Mutations in a minibinder against translation initiation factor 1A, and their predicted effects

The target is translation initiation factor 1A from the archaeon Nitrosarchaeum koreense, a protein that helps ribosomes begin protein synthesis. The structures and the verdicts on binding in this walk-through were all computed from predicted models, not measured at the bench.

Target sequence: MPEEGEMFGRVLKMLGGENVMVKCTDGVTRRGRIRGKLKRRVWIRDNDIVIIAPWDFNEAERGDIVWRFTLPQVEWLKDNNHIAKDF

Starting binder sequence: SLAVIEELIAELLREIRETAKEHIDEDDADEFLRIIRILASFYLRRVRELAAAGEDPTAAEFESFRKFMRSILKDFLEDLDDDDEKRRRKHQ

The two are predicted to dock like this:
Amino acid sequence: MPEEGEMFGRVLKMLGGENVMVKCTDGVTRRGRIRGKLKRRVWIRDNDIVIIAPWDFNEAERGDIVWRFTLPQVEWLKDNNHIAKDF
Amino acid sequence: SLAVIEELIAELLREIRETAKEHIDEDDADEFLRIIRILASFYLRRVRELAAAGEDPTAAEFESFRKFMRSILKDFLEDLDDDDEKRRRKHQ
């Protein structure tokens, strides 16, 4: 397992049951599971930018969603080249 | 230099952690600390790439990162207040 496997992603589609499809910055689309306190605090929608942590096994297909960014935060990430401006 | 920036990042994370602990218990603060460590690692990776190209961040650019990280903290703390909002909405 990569020690620093977390990356950014864009939510493509809500799948139901606290699952989402996420296009990740490594080019891979993964099924993200909304975890922990995040699922009780925020509403994740299509096109949101998130942090995804791939699972220890099956890391190319699955991961946990650990954070969702606000629009001003996404703008900062783009302005500072952490994600592509057209992402 | 990279060593100076790394120390500034460590100081920022300690400050954010201590601020979070003033509002939440240690278990919740430790969970939040994971998130800000992930973000700091992304920033540091970017700084290292720029340093290899001869471009160190200015003080103003680091202050922008500091403000970004504090906006993450602010949103985390506001989400904790949502339980109070749910109670208020039930009184309508």
């Amino acid at each position: 397992m990569p020690e620093e496997g977390e990356m950014f992603g864009r939510v493509l589609k809500m799948l139901g049951g606290e699952n989402v499809m996420v296009k990740c910055t490594d080019g891979v689309t993964r099924r993200g599971r909304i975890r922990g306190k995040l699922k009780r605090r925020v509403w994740i929608r299509d096109n949101d930018i998130v942090i995804i942590a791939p699972w220890d096994f099956n890391e190319a297909e699955r991961g946990d969603i650990v954070w969702r960014f606000t629009l001003p935060q996404v703008e900062w990430l783009k302005d500072n080249n952490h994600i592509a401006k057209d992402f | 230099s990279l060593a100076v920036i790394e120390e500034l990042i460590a100081e920022l994370l300690r400050e954010i952690r201590e601020t979070a602990k003033e509002h939440i218990d240690e278990d919740d603060a430790d969970e939040f600390l994971r998130i800000i460590r992930i973000l700091a690692s992304f920033y540091l990776r970017r700084v290292r790439e720029l340093a290899a190209a001869g471009e160190d961040p200015t003080a103003a650019e680091f202050e922008s990162f500091r403000k970004f990280m504090r906006s993450i903290l602010k949103d985390f703390l506001e989400d904790l207040d949502d339980d109070d909002e749910k109670r208020r909405r039930k009184h309508q």

The binder was a 92-residue minibinder built from three helices. Helices 2 and 3 lay against the target, while helix 1 sat behind them. At one end of the interface, the binder's Asp28 and Glu31 sat over the target's Lys37, with Asp28 forming a salt bridge to it. Further along helix 2, the binder's Ile35, Ile38, Leu39 and Phe42 covered a mostly greasy strip of the target that included Met7, Phe8, Ile51, Trp67 and Phe69, with Glu6 at its edge. Tyr43 and Arg46 reached the target's His82. On helix 3, the binder's Phe65, Phe68, Ile72 and Phe76 met the target's Trp76, Leu77, Phe69, Trp67 and Arg41. Around them, Ser64 hydrogen-bonded to Trp76, and Ser71 and Asp75 to Gln73. Asp79 and Leu80 rested on Arg41.

Each trial below was compared with the best design up to that point, called the parent sequence.

Trial 1. p.Asp79Gln, applied to this binder, was predicted to yield a tighter binder of the target. Residue 79 is on helix 3, where the original aspartate touched only the target's Arg41. The glutamine was modelled with a hydrogen bond to Arg41 and with added contacts to Val42 and Trp67. A likely reason is that glutamine is longer than aspartate and could touch more of the target while still offering Arg41 a polar partner. The mutation was carried forward into the parent sequence.

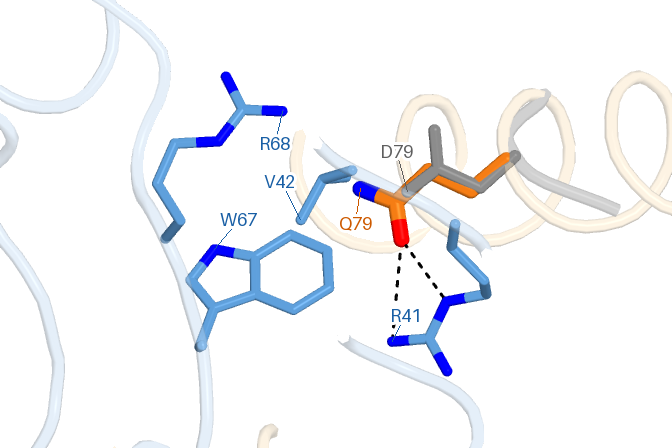
Close-up of p.Asp79Gln near the target's Arg41, Val42, Trp67 and Arg68, with the old side chain in gray, the new one in orange and the target's residues in blue. In every panel, a dashed line is a polar contact in that particular model; the description keeps to bonds found in a majority of the models.

Trial 2. Introduced into the parent sequence, p.Arg37Asp + p.Ile38Ala produced a predicted loss in binding to the target. Both residues are on helix 2. Arg37 had no steady contact with the target, and neither did its aspartate replacement. Ile38 had lain against the target's Glu6 and Ile51, whereas alanine kept only Glu6. Nearby, the binder's Arg34 lost its salt bridge with Glu6, although Leu39 gained a contact with Phe8. Alanine's smaller greasy surface probably contributed, but the reversed charge at 37 may have too, and this pair cannot separate them. The parent sequence stayed as it was.

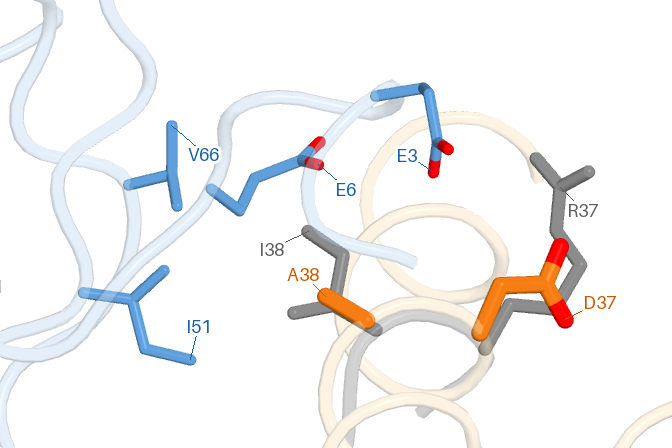
Close-up of p.Arg37Asp + p.Ile38Ala near the target's Glu3, Glu6, Ile51 and Val66.

Trial 3. My guess, from the models, was that p.Ser71Asn left the predicted binding unchanged. Residue 71 is on helix 3, facing the target's Gln73. Serine and asparagine are both small and polar, and each was modelled with a hydrogen bond to Gln73, which probably explains the even result. Elsewhere, the binder's Phe42 gained a contact with Ile51 while Phe68 lost one with Phe69. The mutation was not kept.

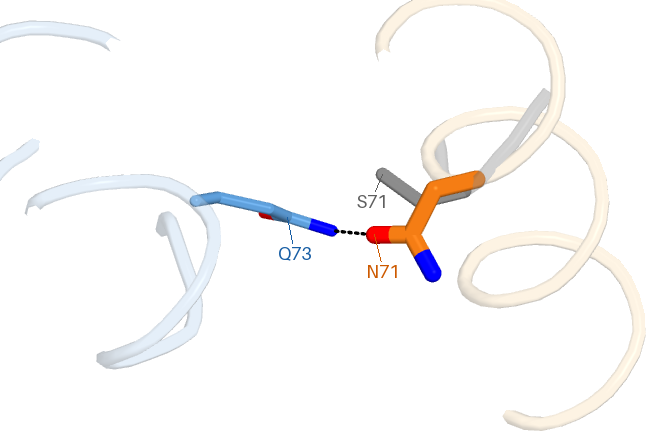
Close-up of p.Ser71Asn near the target's Gln73.

Trial 4. Model output for p.Arg34Asn: unaltered predicted binding to the target. In the parent sequence, Arg34 on helix 2 formed a salt bridge with the target's Glu6. Asparagine, shorter and uncharged, made no steady contact at all. The salt bridge therefore seemed to add little to the computed binding, perhaps because the greasy contacts around it carried more of the load. The parent sequence kept its arginine.

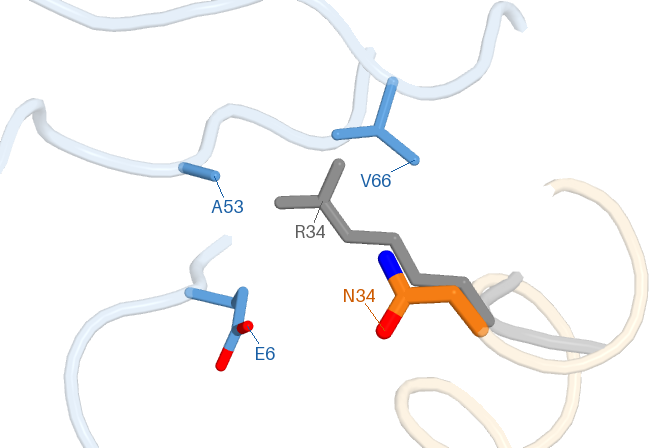
Close-up of p.Arg34Asn near the target's Glu6, Ala53 and Val66.

Trial 5. The p.Phe76Val variant showed poorer predicted binding. Phe76, on helix 3, had rested on both Arg41 and Trp67 of the target, and valine kept only Trp67. Valine is smaller and lacks the aromatic ring, so it probably covered too little of this patch. The disturbance also spread: the binder's Glu31 lost a salt bridge with Arg41, Phe42 lost Met7, and Asp75 lost Trp67. The parent sequence kept Phe76.

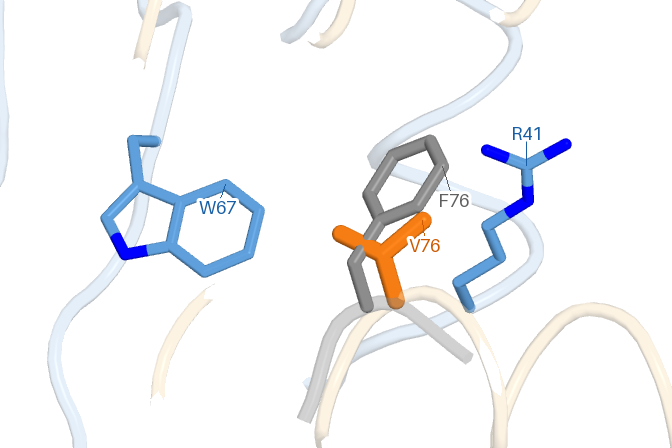
Close-up of p.Phe76Val near the target's Arg41 and Trp67.

Trial 6. p.Asp28Glu, applied to this binder, was predicted to yield a looser binder of the target. Asp28 sits on helix 2 and had paired with the target's Lys37. Glutamate has the same charge but is one carbon longer, and it was modelled pairing with Arg41 instead. Arg41 already had partners on the binder: Glu31 lost its salt bridge there, and Gln79 lost its hydrogen bond, along with its contact to Val42. The longer acid may thus have competed for Arg41 and left Lys37 without its partner. A new hydrogen bond from the backbone of Ser71 to Gln73 did not make up the difference. Asp28 stayed.

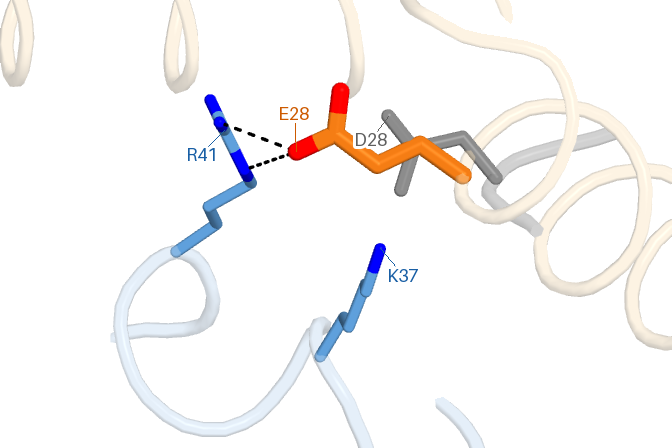
Close-up of p.Asp28Glu near the target's Lys37 and Arg41.

Trial 7. Introduced into the parent sequence, p.Ile38Met produced a predicted loss in binding to the target. Methionine is greasy, like the isoleucine it replaced, and it touched the same two target residues, Glu6 and Ile51. The losses appeared at other binder positions, where Phe42 gave up Met7 and Gln79 gave up its hydrogen bond to Arg41. Methionine's longer, more flexible chain may have fitted less neatly, but the contacts at position 38 do not themselves explain the result. Isoleucine was retained.

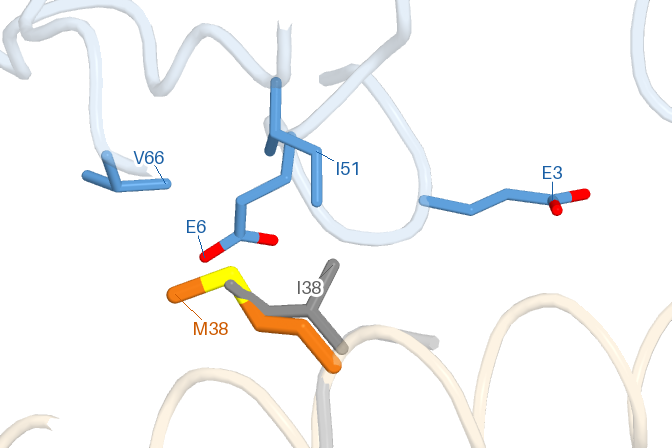
Close-up of p.Ile38Met near the target's Glu3, Glu6, Ile51 and Val66.

Trial 8. My guess, from the models, was that p.Arg37Glu + p.Phe68Gln weakened the predicted binding, and by a large margin. Phe68 is on helix 3, where its ring had met the target's Phe69, Gln73, Trp76 and Leu77. Glutamine held on to only Gln73 and Trp76. The binder's Ser71 also lost its hydrogen bond to Gln73, and Ile72 lost Phe69. Putting a polar side chain into a greasy, aromatic pocket is a probable cause. The glutamate at 37 made only a marginal contact with Pro2, yet its share of the damage cannot be ruled out. Neither mutation was kept.

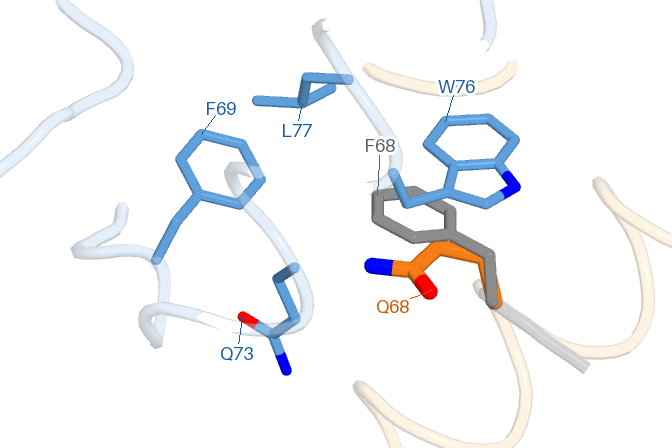
Close-up of p.Phe68Gln near the target's Phe69, Gln73, Trp76 and Leu77.

Trial 9. Model output for p.Arg34His + p.Phe42Lys: unaltered predicted binding to the target. Both positions are on helix 2. His34 replaced the salt bridge to Glu6 with a hydrogen bond to the same residue. Phe42 had covered Glu6, Met7 and Phe8; the lysine side chain kept Phe8 and hydrogen-bonded to the backbone of Glu6. Leu39 gained Phe8, the backbones of Ser64 and Ser71 gained hydrogen bonds to Trp76 and Gln73, and Ile38 lost Ile51. The new polar contacts may have offset the lost aromatic surface. The parent sequence was unchanged.

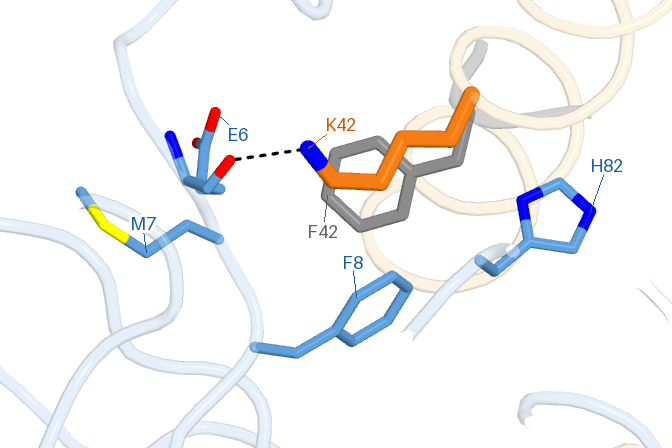
Close-up of p.Phe42Lys near the target's Glu6, Met7, Phe8 and His82.

Trial 10. The p.Arg37Lys + p.Asp75Asn variant showed unchanged predicted binding. Lys37 kept the positive charge on helix 2 and made only a slight contact with Pro2. On helix 3, Asp75 had touched the target's Trp67 and hydrogen-bonded to Gln73; Asn75 kept the first contact and lost the second. The backbone of Ser71 gained a hydrogen bond to Gln73, which may have compensated. Neither mutation was carried forward.

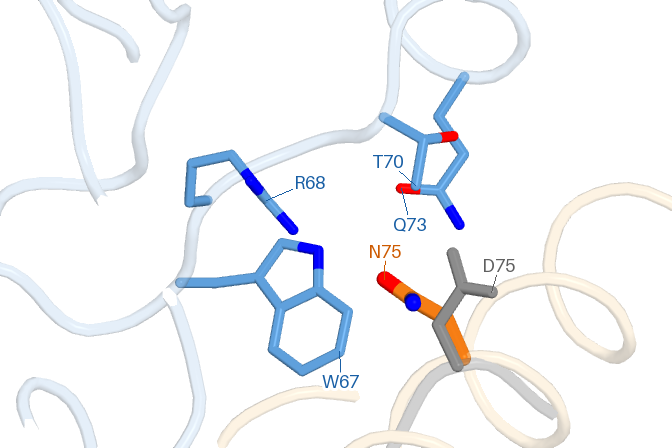
Close-up of p.Asp75Asn near the target's Trp67, Arg68, Thr70 and Gln73.

Trial 11. p.Glu55Arg + p.Asp75Thr, applied to this binder, was predicted to yield a tighter binder of the target. Residue 55 is in a loop and made no steady contact with the target before or after. Thr75 kept both of aspartate's contacts, resting on Trp67 and hydrogen-bonding to Gln73. The backbone of Ser71 again gained a hydrogen bond to Gln73, but the same gain in trial 10 came without any predicted improvement. The contacts therefore do not fully explain this result, and the two mutations were not tested apart. Both were carried forward, joining Gln79 in the parent sequence.

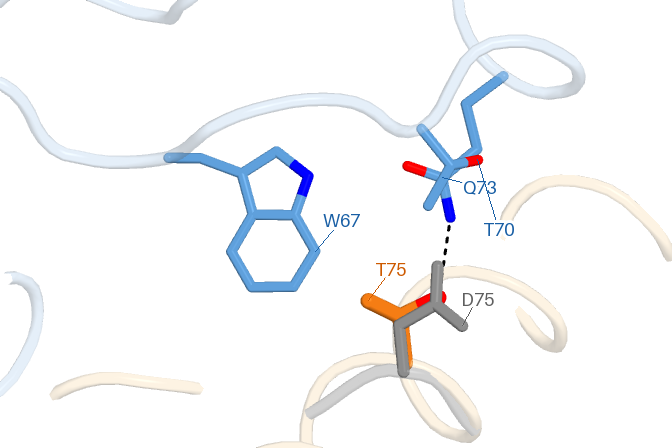
Close-up of p.Asp75Thr near the target's Trp67, Thr70 and Gln73.

Trial 12. Introduced into the parent sequence, p.Phe32Leu + p.Ile72Val produced no net change in predicted binding to the target. Phe32, on helix 2, did not touch the target, and nor did leucine. On helix 3, Ile72 had covered Trp67, Phe69 and Gln73, while the slightly smaller valine kept only Trp67. The binder's Leu80 gained a contact with Arg41. Valine is still greasy, and that may have been enough here. The parent sequence stayed as it was.

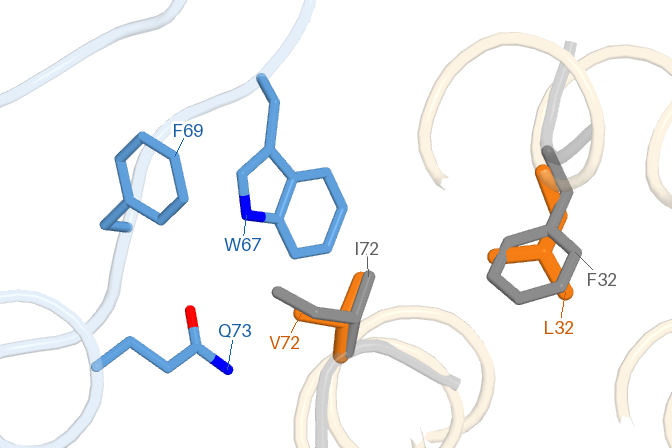
Close-up of p.Phe32Leu + p.Ile72Val near the target's Trp67, Phe69 and Gln73.

Trial 13. My guess, from the models, was that p.Glu7Gly left the predicted binding unchanged. Residue 7 is on helix 1, away from the target, and neither side chain made contact. That distance probably accounts for the result. Glycine often loosens helices, so the swap could still matter to folding. The glutamate was retained.

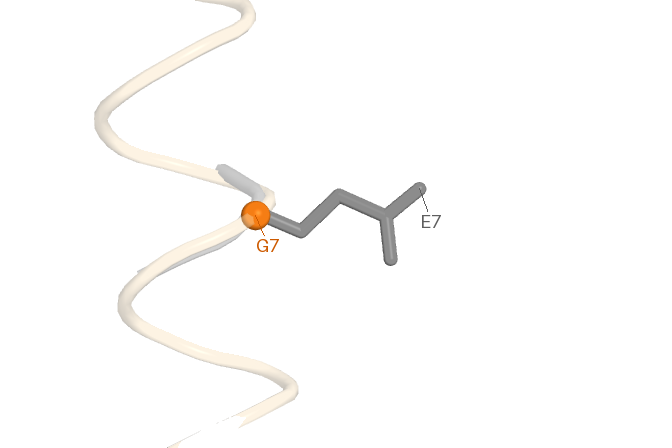
Close-up of p.Glu7Gly, with no target residue close enough to be drawn.

Trial 14. Model output for p.Arg46Tyr: unaltered predicted binding to the target. Arg46 lies on helix 2, and its side chain had hydrogen-bonded to the backbone of the target's Asn81 while resting on Asn81 and His82. Tyrosine kept only His82. Its aromatic ring may suit histidine well enough to cover the loss. Arginine remained in the parent sequence.

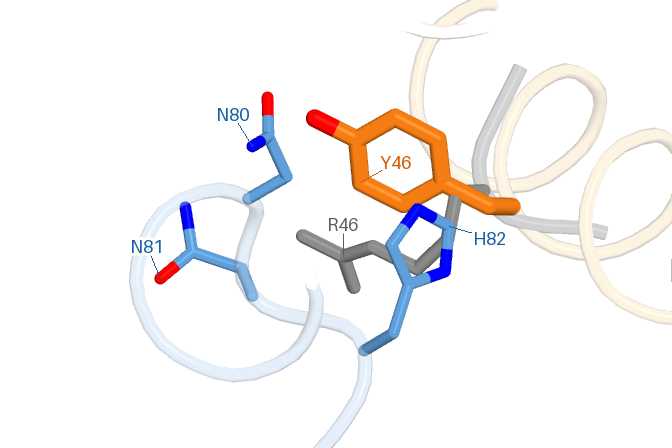
Close-up of p.Arg46Tyr near the target's Asn80, Asn81 and His82.

Trial 15. The p.Arg46Leu + p.Lys67Arg variant showed unchanged predicted binding. Leu46 lost the hydrogen bond and the contact with Asn81, but still touched His82. Position 67, on helix 3, made no steady contact with either side chain, and its positive charge was preserved. Contact with His82 may be most of what position 46 needs to supply. Neither mutation was kept.

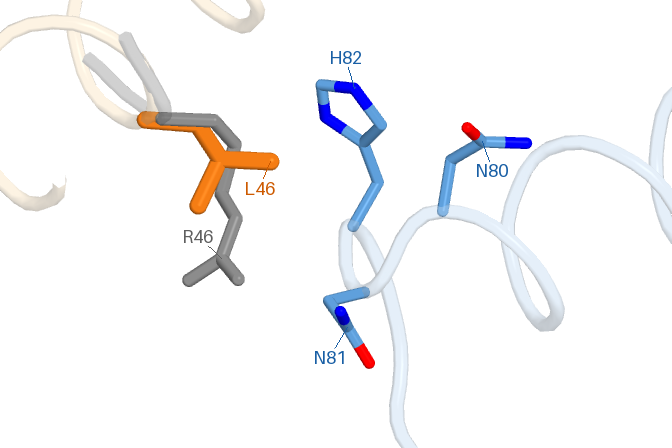
Close-up of p.Arg46Leu near the target's Asn80, Asn81 and His82.

Trial 16. p.Ser71Asn + p.Ile72Val, applied to this binder, was predicted to yield a binder of the target equivalent to the parent sequence. Asn71 kept one hydrogen bond to Gln73 but lost the one made by the backbone. Val72 again touched Trp67 alone, giving up Phe69 and Gln73. Both replacements preserved the general character of the originals, one polar and one greasy, which probably softened the losses. The parent sequence did not change.

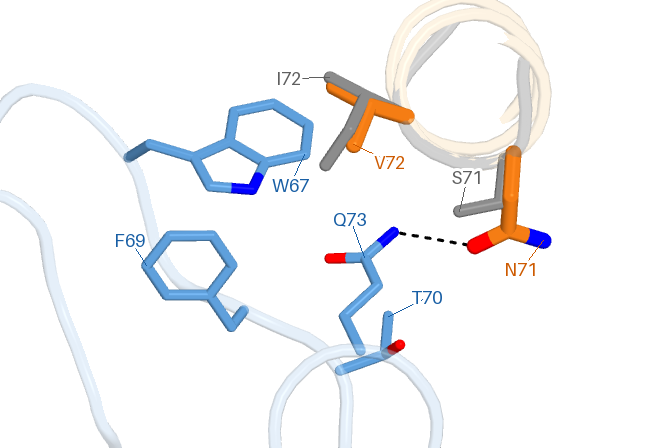
Close-up of p.Ser71Asn + p.Ile72Val near the target's Trp67, Phe69, Thr70 and Gln73.

Trial 17. Introduced into the parent sequence, p.Lys21Ala + p.Lys86Arg produced no net change in predicted binding to the target. Lys21 is on helix 1 and touched nothing on the target, as did alanine. Near the end of helix 3, the side chain of Lys86 had hydrogen-bonded to the backbone of the target's Arg40, and arginine, also long and positively charged, made the same bond. With the contacts preserved, an even result is unsurprising. Both lysines stayed.

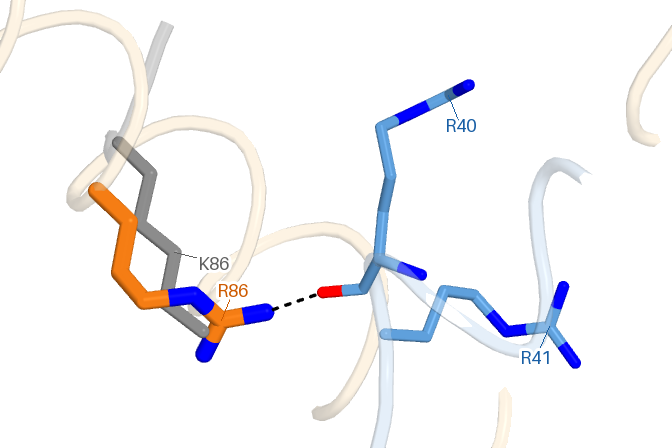
Close-up of p.Lys86Arg near the target's Arg40 and Arg41.

Trial 18. My guess, from the models, was that p.Arg46Leu + p.Ile72Val left the predicted binding unchanged. Leu46 kept His82 and lost Asn81; Val72 kept Trp67 and lost Phe69 and Gln73. Both new side chains were greasy and held one contact each, which may have sufficed. The parent sequence was left alone.

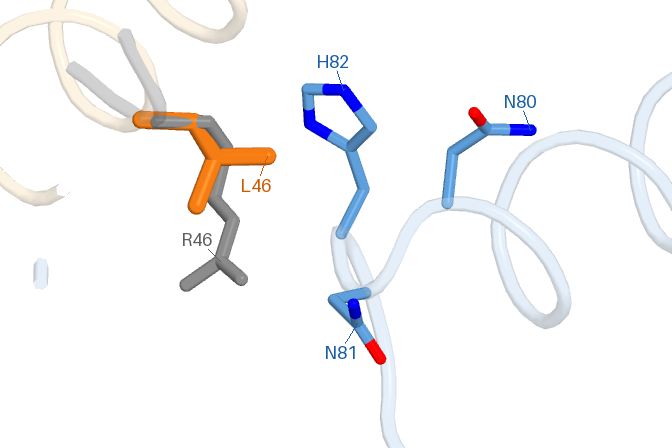
Close-up of p.Arg46Leu near the target's Asn80, Asn81 and His82.

The best design overall was therefore the parent sequence from trial 11, which carried p.Glu55Arg + p.Asp75Thr + p.Asp79Gln and was predicted to bind better than the starting design.

Final binder sequence: SLAVIEELIAELLREIRETAKEHIDEDDADEFLRIIRILASFYLRRVRELAAAGRDPTAAEFESFRKFMRSILKTFLEQLDDDDEKRRRKHQ

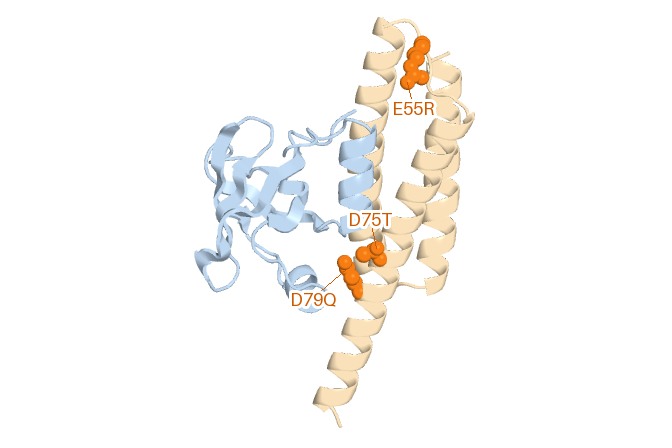
The whole final complex, with the target in pale blue, the binder in pale orange and the side chains that differ from the starting design as orange spheres.

What did the predictions favor in a binder for this target? First, a greasy core. On helix 3, they favored phenylalanine at 76, over Trp67 and Arg41, and probably at 68, among Phe69, Trp76 and Leu77; the polar replacement at 68 was tested only alongside a charge change at 37. On helix 2, isoleucine at 38 was favored over methionine, and apparently over alanine, though alanine came with a second mutation. Position 72 looked more forgiving: valine was tolerated each time, always in a pair.

Second, polar side chains matched to the target's basic patch. Aspartate at 28 suited Lys37 better than the longer glutamate did. At 79, neutral glutamine was favored over aspartate beside Arg41, so adding negative charge is not automatically the answer near a positive residue. Near Gln73, small polar side chains served well: serine or asparagine at 71, and threonine at 75, although the credit for threonine is shared with Arg55.

Other positions offered freedom. Asparagine replaced Arg34 without a predicted cost, position 46 accepted tyrosine alone and leucine in pairs, and lysine at 42 was tolerated together with His34. The predictions advise against shrinking Phe76, lengthening Asp28 or placing a polar side chain at 68. Acidic residues at 37 also deserve caution, since they appeared only in pairs with poorer predicted binding, where their own effect remains unknown.